Mutating a helical minibinder against a Nif11 domain protein

The starting design is a 90-residue minibinder that lays its fourth helix against a Nif11 domain-containing protein from Synechococcus elongatus.

Target sequence: MSSEQVLRFLEDAAISKELRDKFAAVSDVSDFLLVAQRSGYTFTSEEFIHTITELSHATPVRRPTGVWRWLRTIPNPMELERQRRAQESAAE

Starting design: QSEKERIEEYLESFSELFEQYGMSPIFIYELRKKARESKEALLEFVKQSKKRFLKAVKKAKSRKERLGYAFAYQMLDDLEEELEKMIANQ

The predicted pose of the binder on its target:
């Protein structure tokens, strides 16, 4: 369902520079979600974060490469969530 | 960080990905063999392998297979770019 949309997005972004280039002008999370929707991928921030978190627990990637490295270069819900988690750890 | 260390990090990342997605370790063996030969041999193997993995994405029967093959394709694309930079700087 919605997690399926996130997975499909990640698969397609991994193999399509054309798709990745559509995000070049994204300036915030709202822009990210809108560009994804216009590209045919409908999901919420919560669904995006949940799906990526589940993938990360299943894949112990030592260093961000591929689609993960690309995602770190644009505003997206997971980068905002990483900031939130980092703040929570520092506040403890 | 040396070129050899950077290439080894990619090879380790490929191994981890292949283990998680149940993909054939024979590819990792071939990748390491080419890496020992030369950067140029590795680059050529990477270019050919990208074509194979893109076909595998299209033929995949399950989500797990598609994810594994798609992520492998992107890692090969990253490695290709890095090898081209390394060779250009010789």
């Amino acid at each position: 369902m919605s997690s399926e949309q996130v997975l499909r997005f990640l698969e397609d972004a991994a193999i399509s520079k054309e798709l990745r280039d559509k995000f070049a002008a994204v300036s915030d999370v709202s822009d990210f979600l809108l560009v994804a929707q216009r590209s045919g991928y409908t999901f919420t921030s919560e669904e995006f974060i949940h799906t990526i978190t589940e993938l990360s627990h299943a894949t112990p990637v030592r260093r961000p490469t591929g689609v993960w490295r690309w995602l770190r270069t644009i505003p997206n819900p997971m980068e905002l969530e990483r900031q939130r988690r980092a703040q929570e750890s520092a506040a403890e | 960080q040396s070129e050899k260390e950077r290439i080894e990090e990619y090879l380790e990342s490929f191994s981890e990905l292949f283990e998680q997605y149940g993909m054939s370790p024979i590819f990792i063996y071939e990748l390491r063999k080419k890496a020992r030969e030369s950067k140029e041999a590795l680059l050529e193997f990477v270019k050919q392998s990208k074509k194979r993995f893109l076909k595998a994405v299209k033929k995949a029967k399950s989500r797990k297979e598609r994810l594994g093959y798609a992520f492998a394709y992107q890692m090969l694309d990253d490695l290709e770019e890095e090898l081209e930079k390394m060779i250009a700087n010789q």

Along that helix, binder Arg63 forms salt bridges with target Glu4 and Glu11, and binder Arg66 with target Glu11 and Asp12. Binder Leu67, Phe71 and Gln74 cover a largely nonpolar patch, and binder Asp78 pairs with target Arg69. Binder Leu54, Val57 and Tyr73 gather around target Ile15. All structures and binding changes here come from a computed assessment of each mutant's interface, and none is measured.

The S13A mutant's predicted affinity rises above that of the starting design. In the binder's first helix, Ser13 has no lasting contact, and alanine only grazes target Thr65. Binder Tyr10 and Glu82 gain polar contacts with target Arg69, so the benefit may be indirect, perhaps through alanine's preference for helices. This mutant becomes the working design.

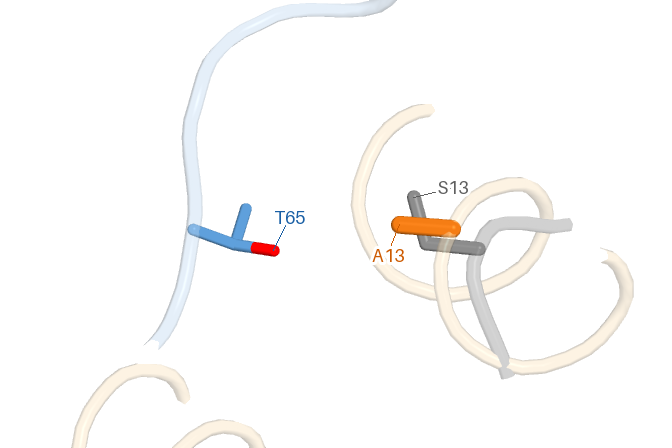
S13A beside target Thr65, with the old side chain gray, the new one orange and target residues blue. The close-ups each come from a single predicted structure, whose polar contacts are dashed; some don't hold up in repeat predictions, and the text doesn't count them.

With R63N, A70G and E82D, the modelled interaction is severely undermined. No reliable placement is found for the binder. Asparagine gives up the charge that pairs with target Glu4 and Glu11, glycine removes a methyl group from against that same Glu11, and aspartate shortens the reach toward target Arg69. Any of these could contribute, and none is kept.

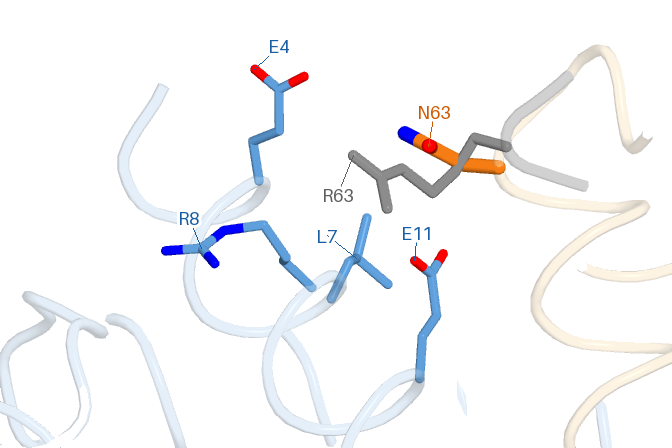
R63N with target Glu4, Leu7, Arg8 and Glu11.

The predicted interaction between the target and the E12K, Q20R mutant suffers greatly. Binder Arg20 keeps the hydrogen bond that glutamine makes to the backbone of target Leu55 and adds packing there and on Ala58. Binder Lys12, however, replaces an unengaged glutamate with a positive charge near target Arg62. Repulsion is a plausible cause, though the mutations are not separated, and both are dropped.

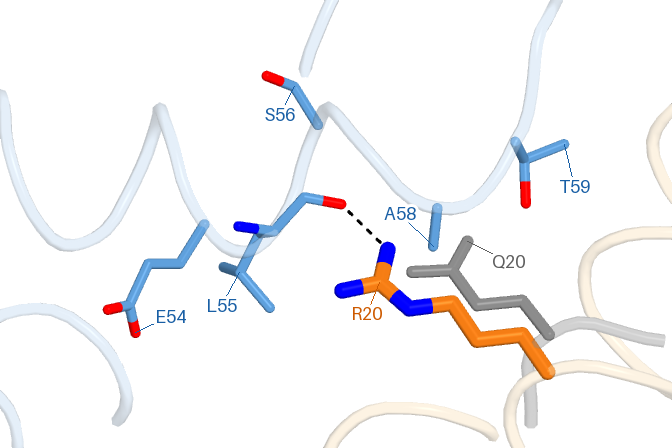
Q20R with target Glu54, Leu55, Ser56, Ala58 and Thr59.

Against the target, L67M, Q74F and M75D make for a better predicted binder. Binder Met67 stays on target Glu11 while exchanging Leu7 for Leu55. Binder Phe74 loses glutamine's hydrogen bond to the backbone of target Val67, but still lies against Ala14, Arg20, Gly66 and Val67 and now reaches Trp70. Where binder Met75 only brushes a target loop, aspartate hydrogen bonds to its Thr65 and the backbone of Gly66.

A ring on a nonpolar surface and a carboxylate beside a loop's donors both make chemical sense, although the credit cannot be divided. Binder Glu9, Tyr10 and Glu82 lose polar contacts along the way. All three mutations enter the working design.

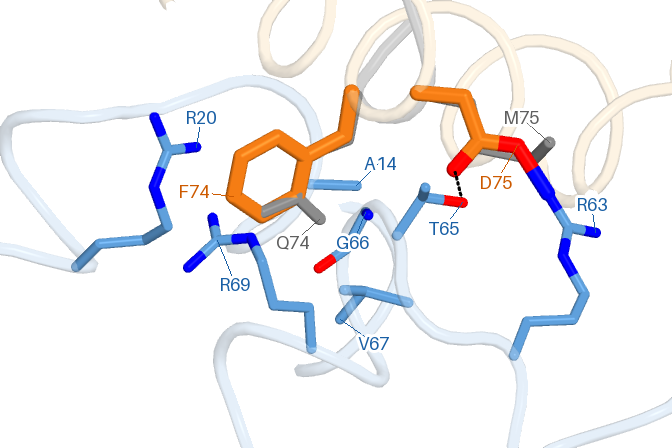
Q74F and M75D with target Ala14, Arg20, Thr65, Gly66 and Val67.

Consider R66Y, F71I and D78T. Together they are predicted to hurt binding badly, and they are discarded. The binder has no dependable pose, so only the old contacts offer clues. Neutral residues cannot keep the salt bridges to target Glu11, Asp12 and Arg69, and isoleucine probably cannot fill the ring's place among target Leu10, Ala14, Val67 and Trp68.

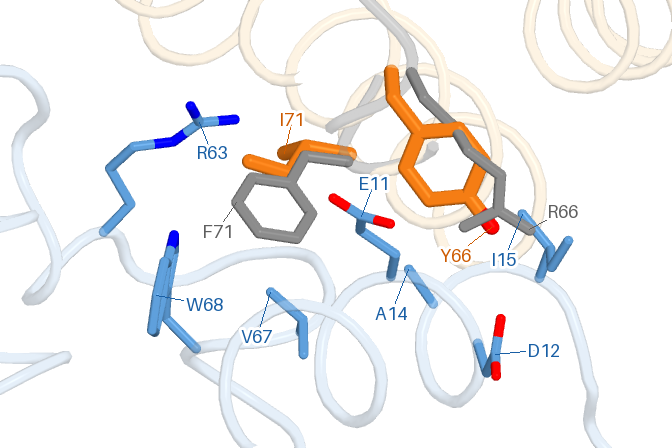
F71I and R66Y laid onto the earlier design's pose, with target Glu11, Asp12, Ala14, Val67 and Trp68.

The M67W, A70M mutant's computed affinity sinks far below that of the working design, which stands. Both original side chains rest against target Glu11, and both replacements are larger. Crowding may keep the helix from seating, but the modelled arrangement is too uncertain to show it.

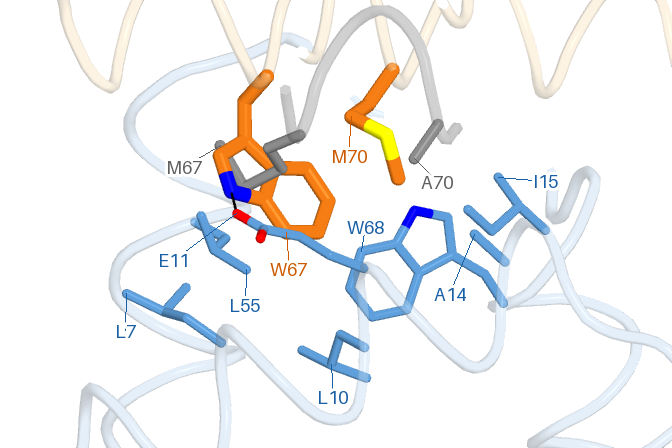
M67W and A70M with target Leu7, Leu10, Glu11, Ala14 and Leu55.

Due to Q20K and K85E, the predicted interaction is reinforced. Binder Gln20 has by now no persistent partner, whereas lysine hydrogen bonds to the backbone of target Leu55. Binder position 85 makes no regular contact before or after. Salt bridges also form from binder Glu9 to target Arg63 and from binder Glu16 to target Arg62, suggesting a better seated first helix. Both mutations are carried forward.

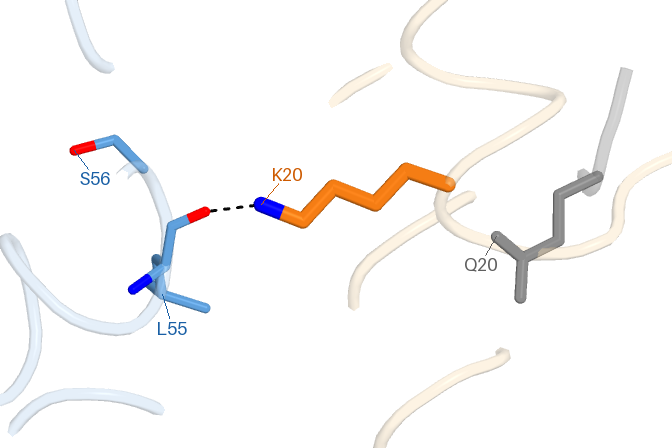
Q20K with target Leu55 and Ser56, the old binder laid onto the new pose.

The modelled interaction of the Y10F, R66A, D77N mutant with the target suffers. Binder Ala66 loses arginine's salt bridges to target Glu11 and Asp12, binder Phe10 leaves target Thr65, and binder Asn77 gives up a faint contact with target Arg20. Removing a positive charge from beside an acidic pair seems the likeliest cost, though neighbouring contacts also rearrange. The working design is retained.

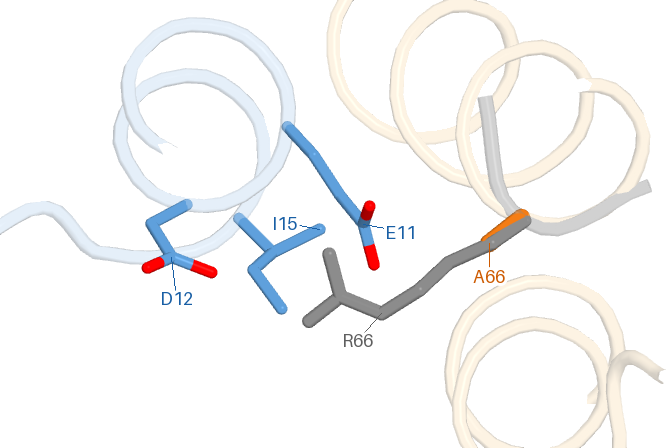
R66A with target Glu11, Asp12 and Ile15.

K20R, R63Y and Y73R are expected to make for a much worse binder, and are set aside. The mutant cannot be placed with confidence. Binder position 63 again loses its charge opposite target Glu4 and Glu11, while position 73 brings a charge to the target's nonpolar Ile15. Either could be costly, as could altering the lysine that holds the backbone of target Leu55.

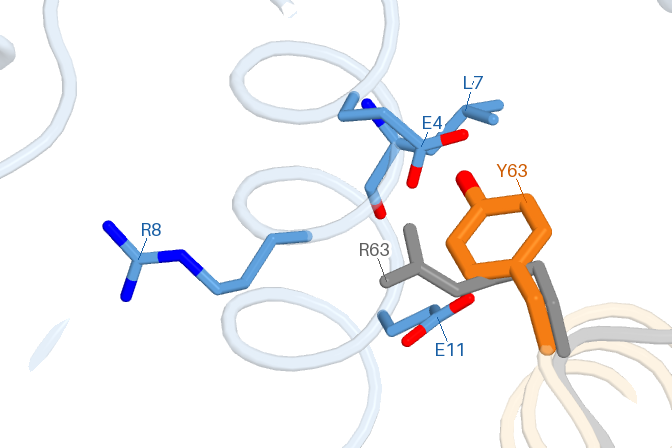
R63Y laid onto the earlier design's pose, with target Glu4, Leu7, Arg8 and Glu11.

Take Y10T and D77E. They leave predicted binding about the same. The longer binder Glu77 turns a glancing contact with target Arg20 into a salt bridge, while binder Thr10 loses tyrosine's packing on target Thr65. The effects may cancel, or both may be small. Neither mutation is adopted.

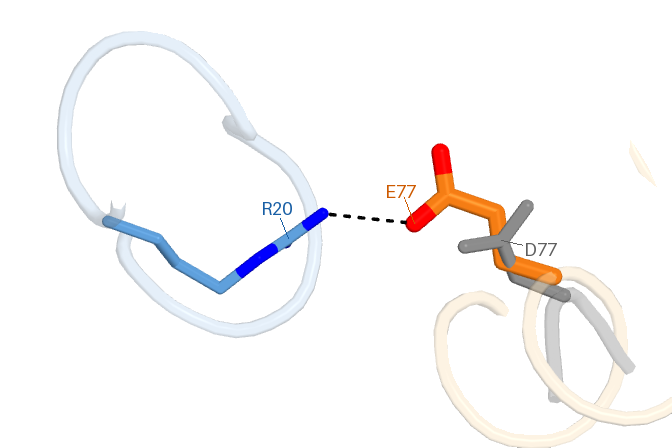
D77E with target Arg20.

The M67L, D75Y mutant's predicted affinity falls far below the working design's. No clear binding mode emerges, and the pair is dropped. Leucine replaces the methionine lying on target Glu11 and Leu55, but earlier designs accommodate it. Suspicion therefore falls more on binder Tyr75, a bulky ring in place of the carboxylate that bonds to target Thr65 and Gly66.

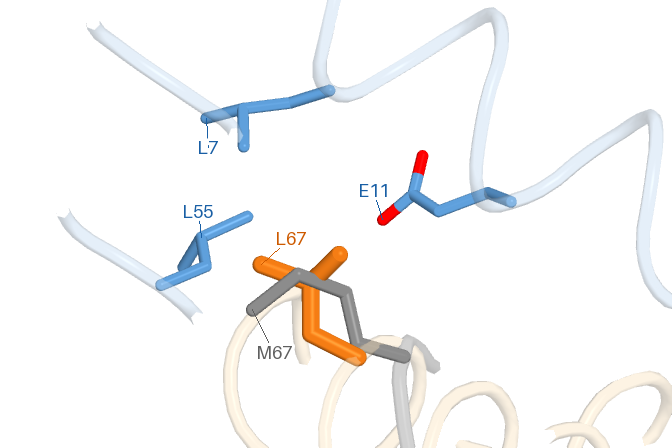
M67L with target Leu7, Glu11 and Leu55.

With V57A, M67F and A70D, the computed interaction is greatly weakened. The binder's position becomes uncertain. Its Asp70 would press a negative charge against target Glu11, its Ala57 would offer less surface to target Ile15, and its Phe67 would put a rigid ring where methionine meets target Glu11 and Leu55. None is carried forward.

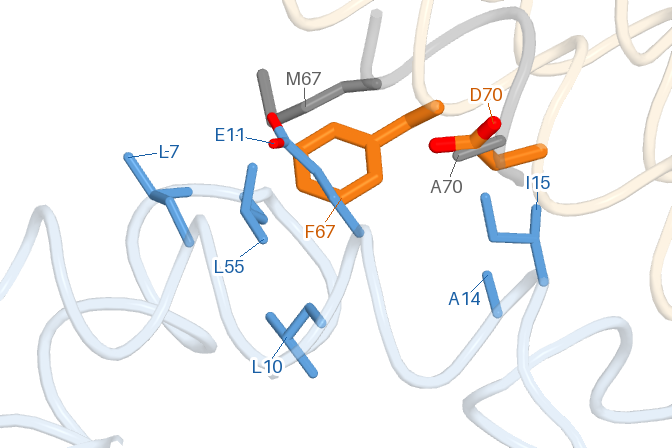
M67F and A70D with target Leu7, Glu11, Ile15 and Leu55.

The interaction between the target and the Q1L, R63K, D78Y mutant is predicted to suffer. Binder Lys63 still touches target Leu7 but loses the salt bridges to Glu4 and Glu11, which suggests that charge alone cannot replace arginine's reach and shape. Binder Tyr78 rests against target Gly66 and Arg69 without aspartate's hydrogen bond and salt bridge. Closer packing of binder Leu1 on target Arg63 does not appear to compensate, and the working design stays.

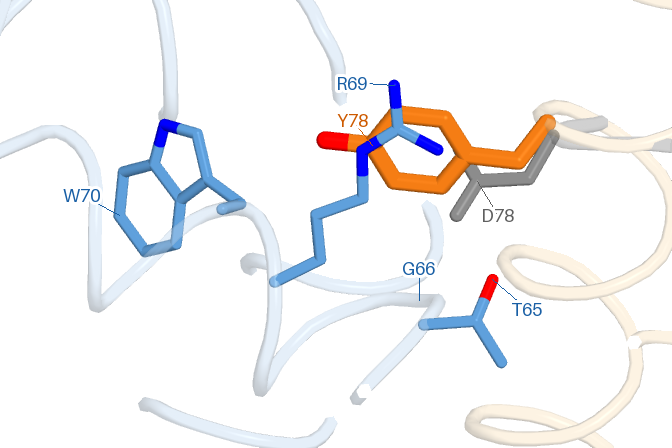
D78Y with target Thr65, Gly66, Arg69 and Trp70.

Against the target, F71L makes for a far worse binder in the prediction. Binder Phe71 nestles among target Leu10, Ala14, Val67 and Trp68, whereas leucine meets target Leu55 instead. The binder shifts, and its Glu16 parts from target Arg62. Since this mutation comes alone, it is good evidence that the ring helps hold the binder in register. Phenylalanine stays.

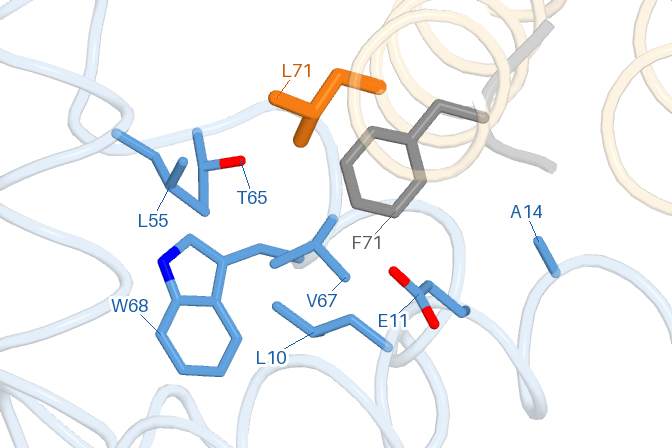
F71L with target Leu10, Ala14, Leu55, Val67 and Trp68.

Now consider R66H and F74W. They sharply reduce predicted binding and are not kept. Binder His66 hydrogen bonds to target Glu11 but lacks arginine's salt bridges. Binder Trp74 contacts target Leu10 and Glu11 in place of Arg20 and Trp70, and binder Phe71 slips off target Val67. Lost charge pairing and an oversized ring disturbing its neighbour are both reasonable explanations.

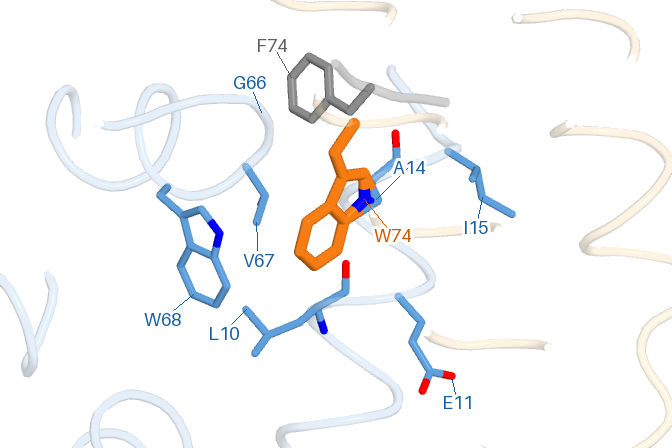
F74W with target Leu10, Glu11, Ala14, Gly66 and Val67.

The R63N, R66Y, F74V mutant's expected affinity drops far below that of the working design, which again stands. There is no trustworthy complex to inspect. Both arginines facing target Glu4, Glu11 and Asp12 are gone, and valine is probably too short to span the surface from target Ala14 to Trp70.

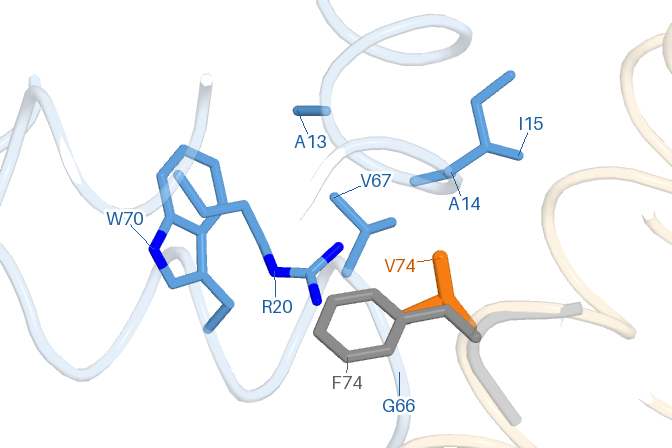
F74V with target Ala14, Arg20, Gly66, Val67 and Trp70.

Due to M67F, the modelled interaction is strongly undermined. The ring keeps methionine's contacts with target Glu11 and Leu55 and adds Leu7, while binder Ala70 comes away from target Glu11. These modest changes do not explain so large a loss, although a stiff ring may fit less easily than a flexible chain. Methionine is retained.

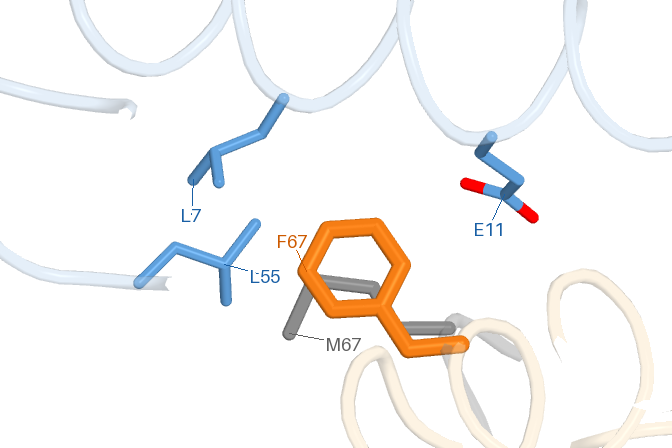
M67F with target Leu7, Glu11 and Leu55.

The best design overall carries S13A, Q20K, L67M, Q74F, M75D and K85E. It is predicted to bind far better than the starting design, with a confidently modelled interface.

Final design: QSEKERIEEYLEAFSELFEKYGMSPIFIYELRKKARESKEALLEFVKQSKKRFLKAVKKAKSRKERMGYAFAYFDLDDLEEELEEMIANQ

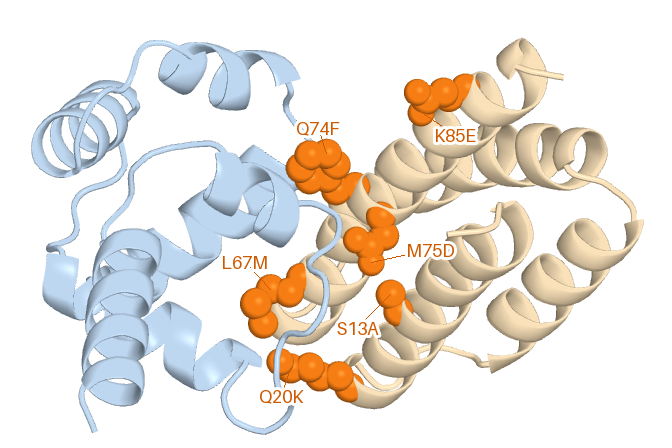
The final complex, with the target pale blue, the binder pale orange and side chains that differ from the start as orange spheres.

The predictions favor a binder whose fourth helix is positive at one end of the interface, nonpolar in the middle and negative at the other. Binder Arg63 and Arg66 meet target Glu4, Glu11 and Asp12. In the middle, binder Phe71 has the clearest individual support, accompanied by Phe74, a flexible Met67 and a small Ala70, while Leu54, Val57 and Tyr73 cover target Ile15. Binder Asp75 and Asp78 engage target Thr65, Gly66 and Arg69. From the first helix, binder Glu9 and Glu16 pair with target arginines, and binder Lys20 reaches the backbone of target Leu55.

The predictions most directly disfavor leucine at binder position 71 and phenylalanine at 67. Less directly, since the evidence comes from combined mutations, they argue against replacing the binder's Arg63, Arg66, Asp75 or Asp78, putting bulk or negative charge at 70, using tryptophan or valine at 74, or bringing a positive charge near target Arg62.